User: The target is cassava (Manihot esculenta) bifunctional inhibitor/plant lipid transfer protein/seed storage helical domain-containing protein.

Target sequence: MKMMSLWGLGLALLVVTANQVHASVCPEVISALSPCHDFLVGSDQSPTSSCCVSAQNLNSGATDQPKRTHLCECFQQLIYILGIKVDKAKQLPTLCSIHNAVPVDPNVDCTK

Starting nanobody, numbered sequentially along the chain: QVQLQESGGGLVQAGSSLRLACAATGSIDSIYLMGWYRQAPGKQRGMVAIIKSSGRLFYADSVKGRFTISRDNAKNTVYLQMNSLKPEDTATYYCHALAYEEYGGSSRYTVYWGQGTQVTVSS

A model of the two together, with the target as the first chain:
Amino acid sequence: MKMMSLWGLGLALLVVTANQVHASVCPEVISALSPCHDFLVGSDQSPTSSCCVSAQNLNSGATDQPKRTHLCECFQQLIYILGIKVDKAKQLPTLCSIHNAVPVDPNVDCTK
Amino acid sequence: QVQLQESGGGLVQAGSSLRLACAATGSIDSIYLMGWYRQAPGKQRGMVAIIKSSGRLFYADSVKGRFTISRDNAKNTVYLQMNSLKPEDTATYYCHALAYEEYGGSSRYTVYWGQGTQVTVSS
């Protein structure tokens, strides 16, 4: 009896199940966008007032170019991590009356 | 900390169904949302379906009406029922969780990924 063959077949049927190590990506930006998440990923026509307040606070906190670059780069990463629709993200500043908003565009050069 | 374990992938013909499962263990009370992302070769990983702790559900436009996400709270498991599969659905499917966690005197969101399970849909 070839016990190694039966063991080999059994091991070959075991799919490797391993959890990936977690990663923290722009945690301050995720927290600030939490009230907006339903609008950004769903079909709601407009953001809530709590979303707009949070978005305004996030944008106004980017007071210099390094902070604006950081926020821009965070948006680019978070669009795919959070399932955000790009057209919704681009509309949010206008819908919330946010002026001089940090760009939300997966293809922009954030250093500009 | 949260651990995610996926199962249920495989090779199927177009028009078939598959059901993916993702069991969560560890600090599960901190989970804000869970869901499924997928990545085809040469493409960026993209959202497929999300279920938030509130019970709200969200889907990518390409899977609406064909895929259903659900949660079994007793097993801390999220399912993705994939019906009417197309070759375009071929990808590695990753379980995803976003947890709101305390670290020292501050709180943050932590992103968790499973290892991935392959779904291949042939013509």
């Amino acid at each position: 009896m070839k016990m190694m063959s039966l063991w080999g077949l059994g091991l070959a049927l075991l799919v490797v199940t391993a959890n990936q190590v977690h990663a923290s990506v722009c945690p301050e930006v995720i927290s600030a966008l939490s009230p907006c998440h339903d609008f950004l990923v769903g079909s709601d026509q407009s953001p809530t007032s709590s979303c707009c307040v949070s978005a305004q606070n996030l944008n106004s906190g980017a007071t210099d170019q390094p902070k604006r670059t950081h926020l821009c780069e965070c948006f680019q990463q978070l669009i795919y991590i959070l399932g955000i629709k790009v057209d919704k993200a681009k509309q949010l500043p206008t819908l919330c009356s946010i002026h001089n908003a940090v760009p939300v565009d997966p293809n922009v050069d954030c250093t500009k | 900390q949260v651990q995610l374990q996926e199962s249920g992938g495989g090779l199927v013909q177009a028009g078939s169904s598959l059901r993916l499962a993702c069991a969560a263990t560890g600090s599960i009370d901190s989970i804000y949302l869970m869901g499924w992302y997928r990545q085809a070769p040469g493409k960026q990983r993209g959202m497929v379906a999300i279920i938030k702790s509130s019970g709200r559900l969200f889907y990518a436009d390409s899977v609406k009406g064909r895929f259903t996400i659900s949660r079994d709270n007793a097993k801390n498991t999220v399912y993705l029922q994939m019906n009417s599969l197309k070759p375009e659905d071929t990808a590695t499917y990753y379980c995803h969780a976003l947890a709101y966690e305390e670290y020292g005197g501050s709180s943050r969101y932590t992103v968790y990924w499973g290892q991935g399970t392959q779904v291949t849909v042939s013509s």

All structures and outcomes here are computed predictions, untested by experiment.

Would Y32F in the nanobody be expected to raise or lower binding?

Expert: Neither, most likely, so the starting design stays. This CDR1 position only grazes target S34, with or without the hydroxyl.

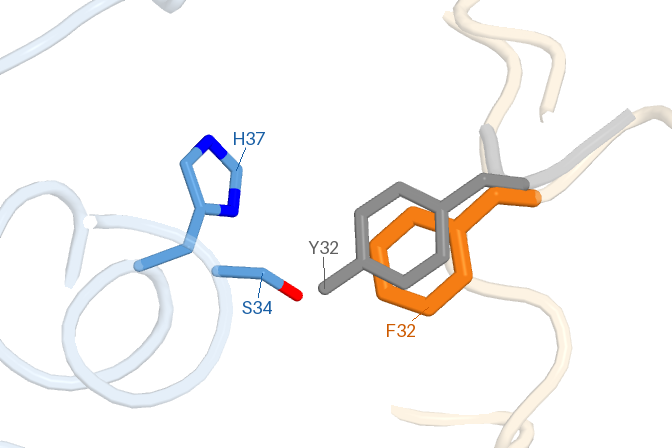
Y32F near target S34 and H37, with the old side chain gray, the new one orange and target residues blue. Here and below, any dashes link polar atoms that lie close in one sampled model; a bond that most other predictions lack is treated as absent in the text.

User: Which way does binding move with T110D?

Expert: No real change is predicted, and it is not kept. In CDR3, threonine brushes target H22 and A23, and aspartate adds only a faint touch on S24.

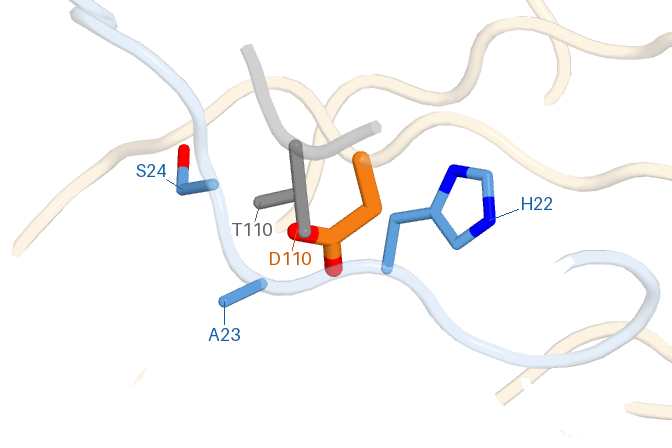
T110D beside target H22, A23 and S24.

User: Does K52E outperform the starting design?

Expert: No, it is predicted to bind far worse. K52 in CDR2 forms a salt bridge with target D38, and the variant has no reliable bound pose. Glutamate probably turns that attraction into repulsion.

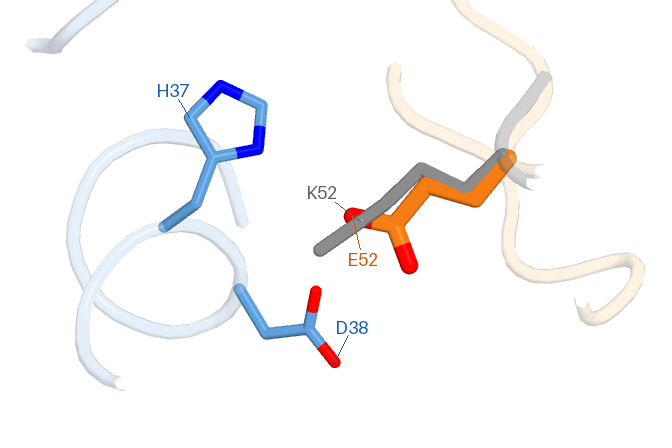
K52E overlaid on the earlier pose, with target H37 and D38.

User: Should L33F strengthen or weaken binding?

Expert: Strengthen it, by prediction, making this the best design so far. Leucine in CDR1 hardly reaches target H37, whereas phenylalanine rests against both H37 and L82. The larger ring seems to fill space that leucine leaves open.

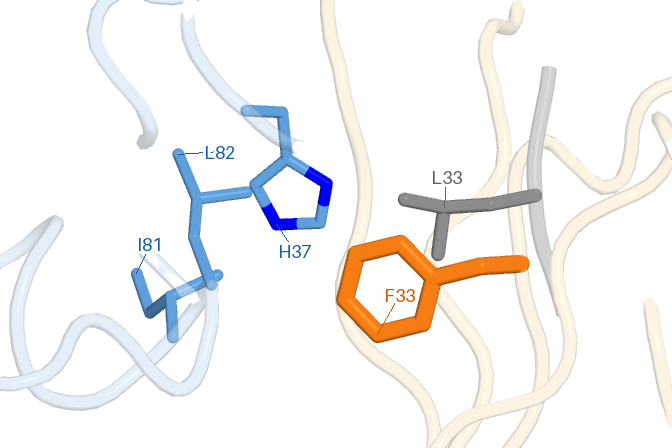
L33F with target H37, I81 and L82.

User: With F33 in place, in which direction do K52R, F58L and H96Q together take binding?

Expert: Sharply downward in the prediction. Beforehand, K52 engages target H37 and D38, F58 in CDR2 covers target D38, V41 and G42, and H96 in CDR3 hydrogen-bonds to the target's I81 backbone. The variant cannot be placed confidently, and no single substitution can be blamed.

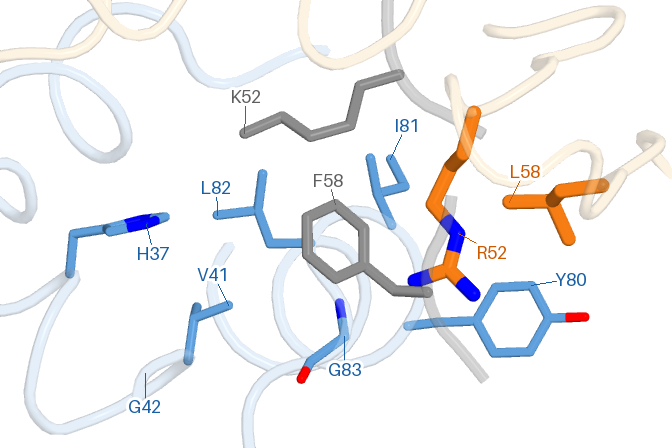
K52R and F58L, with target residues including H37, V41 and G42.

User: Does F58L alone beat the best design so far?

Expert: No, predicted binding is far worse, with no dependable pose. Leucine is still hydrophobic, so the patch at target D38, V41 and G42 appears to need a flat ring. This substitution could suffice to explain the previous drop.

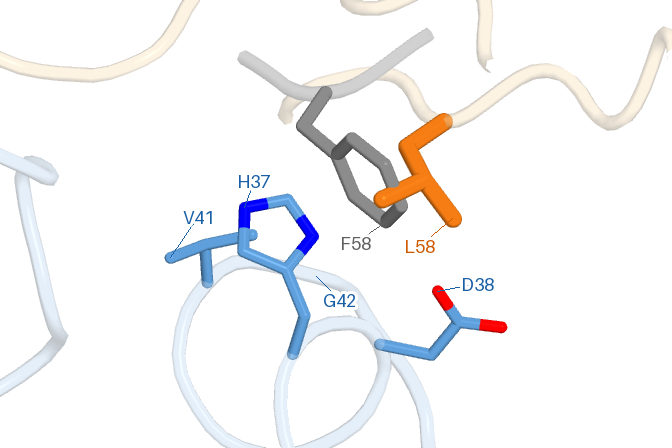
F58L with target H37, D38, V41 and G42.

User: Would K52E, F58I and Y109F together raise or lower binding?

Expert: Lower it greatly, according to the prediction. They alter the salt bridge to target D38, the ring over target V41 and the CDR3 tyrosine against target I30, and no convincing pose remains. K52E is damaging alone, so this says little about the other two.

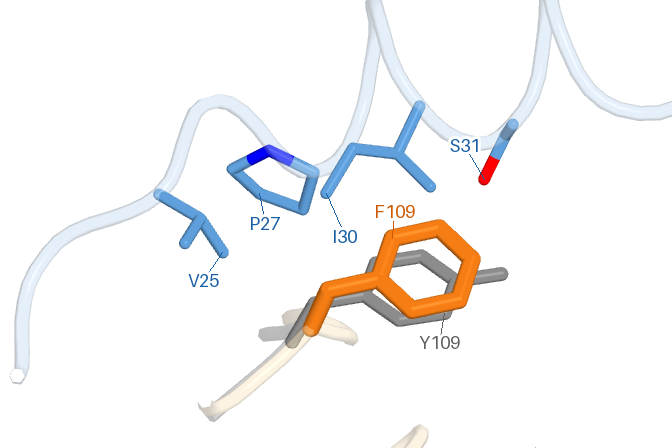
Y109F overlaid on the earlier pose, near target P27, I30 and S31.

User: What is the direction for K52E, R56Y and Y109F?

Expert: Steeply downward, as modelled. R56 in CDR2 forms salt bridges with target D38 and D44, so both positive charges facing this acidic patch disappear. That plausibly explains the lack of a reliable pose, while the effect of Y109F at target I30 stays unknown.

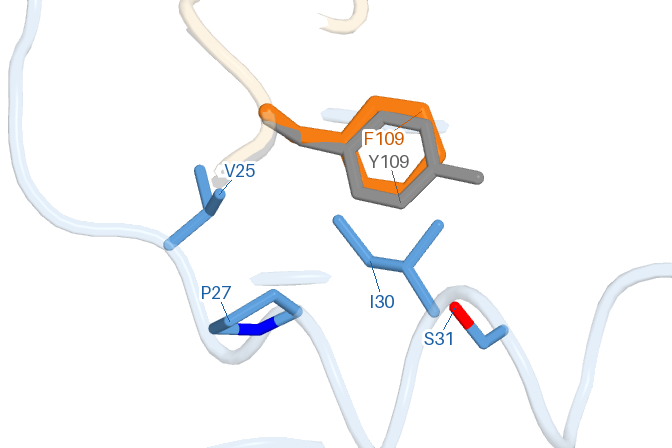
Y109F superimposed on the earlier pose, beside target V25, P27, I30 and S31.

User: Is F33G better than the best design so far?

Expert: No, it is expected to bind far worse. Glycine removes the ring lying against target H37 and L82, and the binding pose becomes uncertain. It probably leaves a cavity and may loosen CDR1.

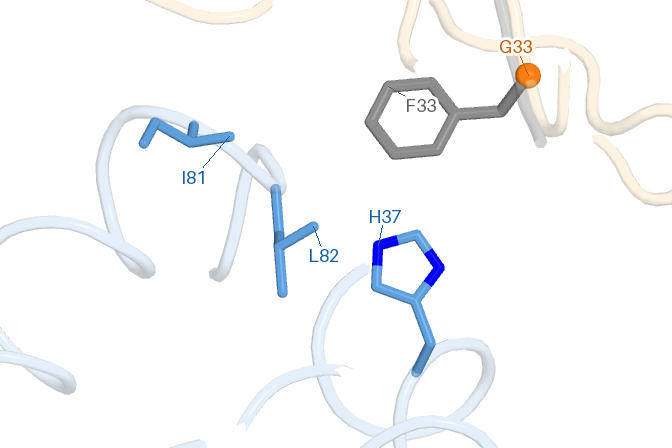
F33G overlaid on the earlier pose, with target H37, I81 and L82.

User: Would Y109R help or hurt binding?

Expert: Hurt it badly, the prediction says. Tyrosine leans on target I30, while the arginine variant finds no convincing pose. A flexible, charged side chain is presumably a poor partner for that hydrophobic spot.

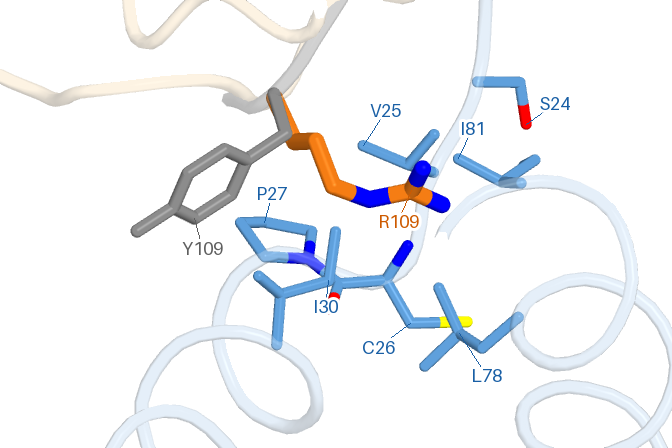
Y109R overlaid on the earlier pose, with target residues including P27, I30 and I81.

User: Which way does Y109W shift binding?

Expert: Upward: predicted binding improves, and this becomes the best design so far. Tryptophan keeps the contact with target I30, reaches P27 and hydrogen-bonds to S31, while its backbone pairs with that of target S24. Binder I50 also settles against target V41. The broad indole, which offers both nonpolar surface and a hydrogen-bond donor, seems well matched here.

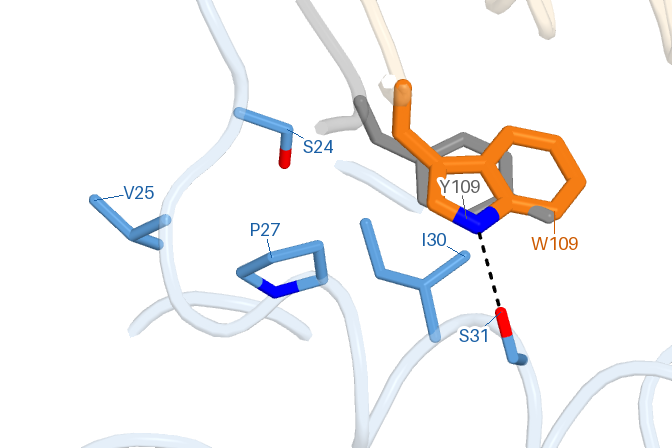
Y109W with target S24, P27, I30 and S31.

User: Do F58I, T110V and V111L together improve on that design?

Expert: No, computed binding is far worse, with no trustworthy pose. T110 only skims the target, but V111 in CDR3 touches target S24 and shares a backbone hydrogen bond with H22. Losing the ring over target V41 is a plausible cause, given F58L, though nothing is isolated here.

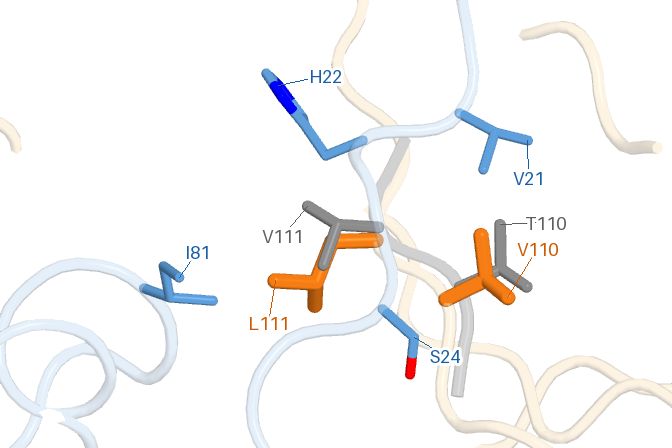
V111L and T110V with target V21, H22, S24 and I81.

User: Would F33L, I50F and F58Y together raise or lower binding?

Expert: A large fall is expected. F33L gives up the ring against target H37 and L82, while the other two enlarge CDR2 side chains that both meet target V41. Crowding is possible, but without a reliable pose the cause is unresolved.

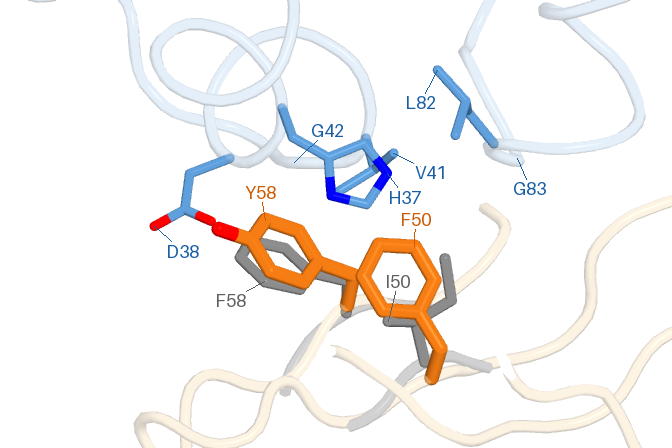
F58Y and I50F overlaid on the earlier pose, near target D38, V41 and G42.

User: In which direction does I50L move binding?

Expert: Neither way appreciably, as modelled, so I50 stays. Leucine meets target V41 as isoleucine does, suggesting that a similarly sized hydrophobic residue suffices. Framework Y37 of the binder loses its packing against target G83, at no evident cost.

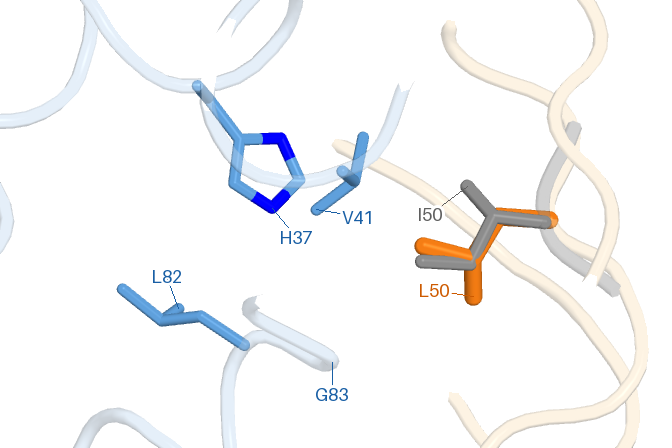
I50L with target H37, V41, L82 and G83.

User: Does V111N outperform the best design so far?

Expert: No, it falls far below it in predicted binding. Valine sits against target S24 and pairs its backbone with H22, whereas the variant cannot be placed reliably. Asparagine is polar and less suited to an extended backbone, which may undermine that pairing.

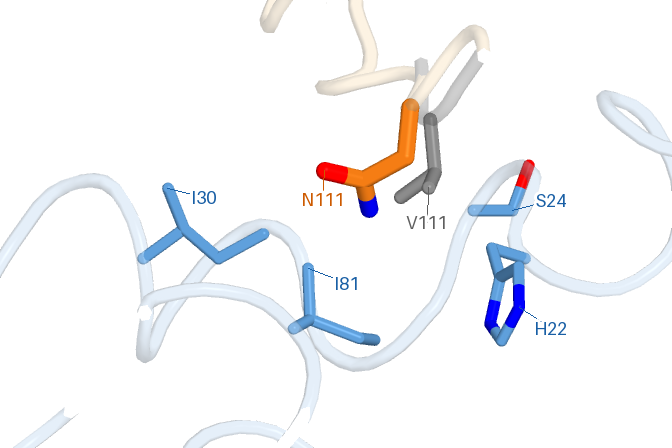
V111N with target H22, S24, I30 and I81.

User: Should Y32F, F58H and T110I together strengthen or weaken binding?

Expert: Strengthen it, by prediction, and all three carry forward into the best design so far. F32 gives up tyrosine's hydrogen bond to the target's S34 backbone but lies against both S34 and H37. H58 keeps a ring over target D38, V41 and G42 and adds a hydrogen bond to D38. I110 rests on target A23, where threonine made only glancing contacts nearby.

Binder Q1 also gains contact with target V21, and binder W109 hydrogen-bonds to the target's P27 backbone. Y32F alone is neutral in the starting design, but the credit here cannot be divided.

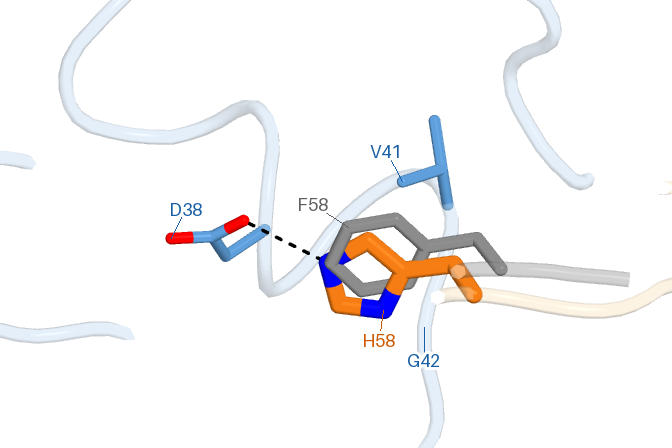
F58H with target D38, V41 and G42.

User: Which way does binding go with F33T, R56Y and V111T?

Expert: Far downward in the prediction, with no dependable pose. The variant loses the ring against target H37 and L82 and a charge facing D38 and D44, and brings a hydroxyl to where valine meets target H22, S24 and I81. Any of these could contribute.

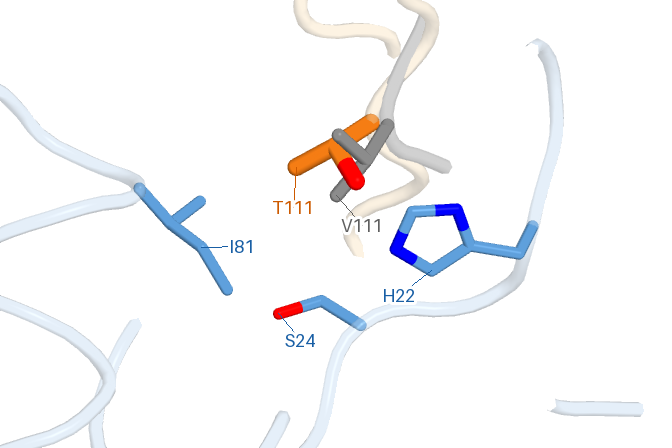
V111T overlaid on the earlier pose, with target H22, S24 and I81.

User: Is V111Y an improvement on the best design so far?

Expert: No, it is predicted to bind worse. Tyrosine retains valine's contacts with target H22, S24 and I81, but the surroundings shift. Contacts appear with target A18, N19 and S24, while binder Q1 leaves target V21 and binder W109 loses its hydrogen bond to target P27. The bulkier residue may nudge CDR3 into a poorer fit.

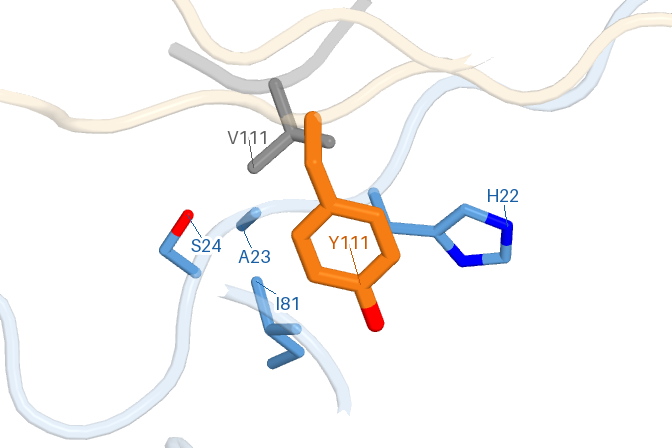
V111Y with target H22, A23, S24 and I81.

User: Would H58Y raise or lower binding?

Expert: Neither; expected binding is about the same, so H58 stays. Tyrosine likewise covers target D38, V41 and G42 and hydrogen-bonds to D38, so either polar ring seems to serve. Binder R56 loses its packing on target D38 and its salt bridge to D44, and binder W109 its packing on target S31, without a clear penalty.

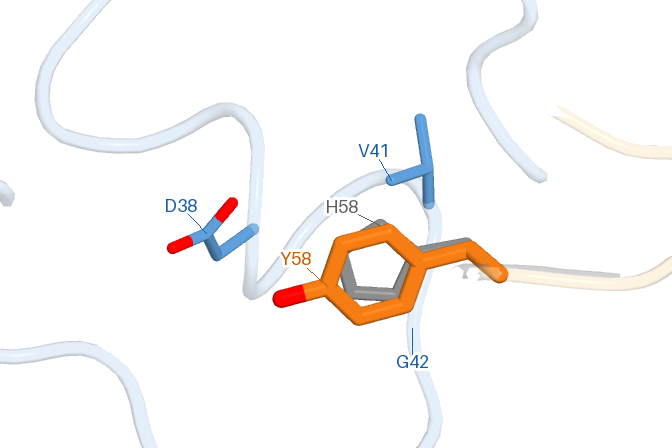
H58Y with target D38, V41 and G42.

User: Which design is best overall?

Expert: The one carrying Y32F, L33F, F58H, Y109W and T110I. It has a confidently modelled interface and is predicted to bind far better than the start.

Final sequence: QVQLQESGGGLVQAGSSLRLACAATGSIDSIFFMGWYRQAPGKQRGMVAIIKSSGRLHYADSVKGRFTISRDNAKNTVYLQMNSLKPEDTATYYCHALAYEEYGGSSRWIVYWGQGTQVTVSS

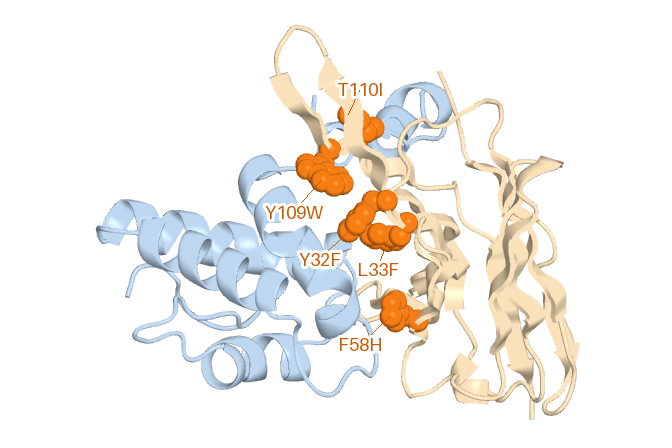
The whole final complex, with the target pale blue, the binder pale orange and side chains that differ from the start as orange spheres.

User: What does this target want from a binder?

Expert: The predictions favor rings at three binder positions: phenylalanine at 33 against target H37 and L82, tryptophan at 109 across target P27, I30 and S31, and histidine or tyrosine at 58 over target D38, V41 and G42. They also favor positive charge facing target D38, most clearly from binder K52, since R56 changes only in combinations.

Valine is preferred at 111, where CDR3 pairs with the target's backbone, and either isoleucine or leucine suits 50. Binder positions 32 and 110 are more tolerant, with phenylalanine and isoleucine supported only as part of a group.

The predictions argue against negative charge at 52, glycine at 33, leucine in place of the ring at 58, arginine at 109, and asparagine or bulky tyrosine at 111.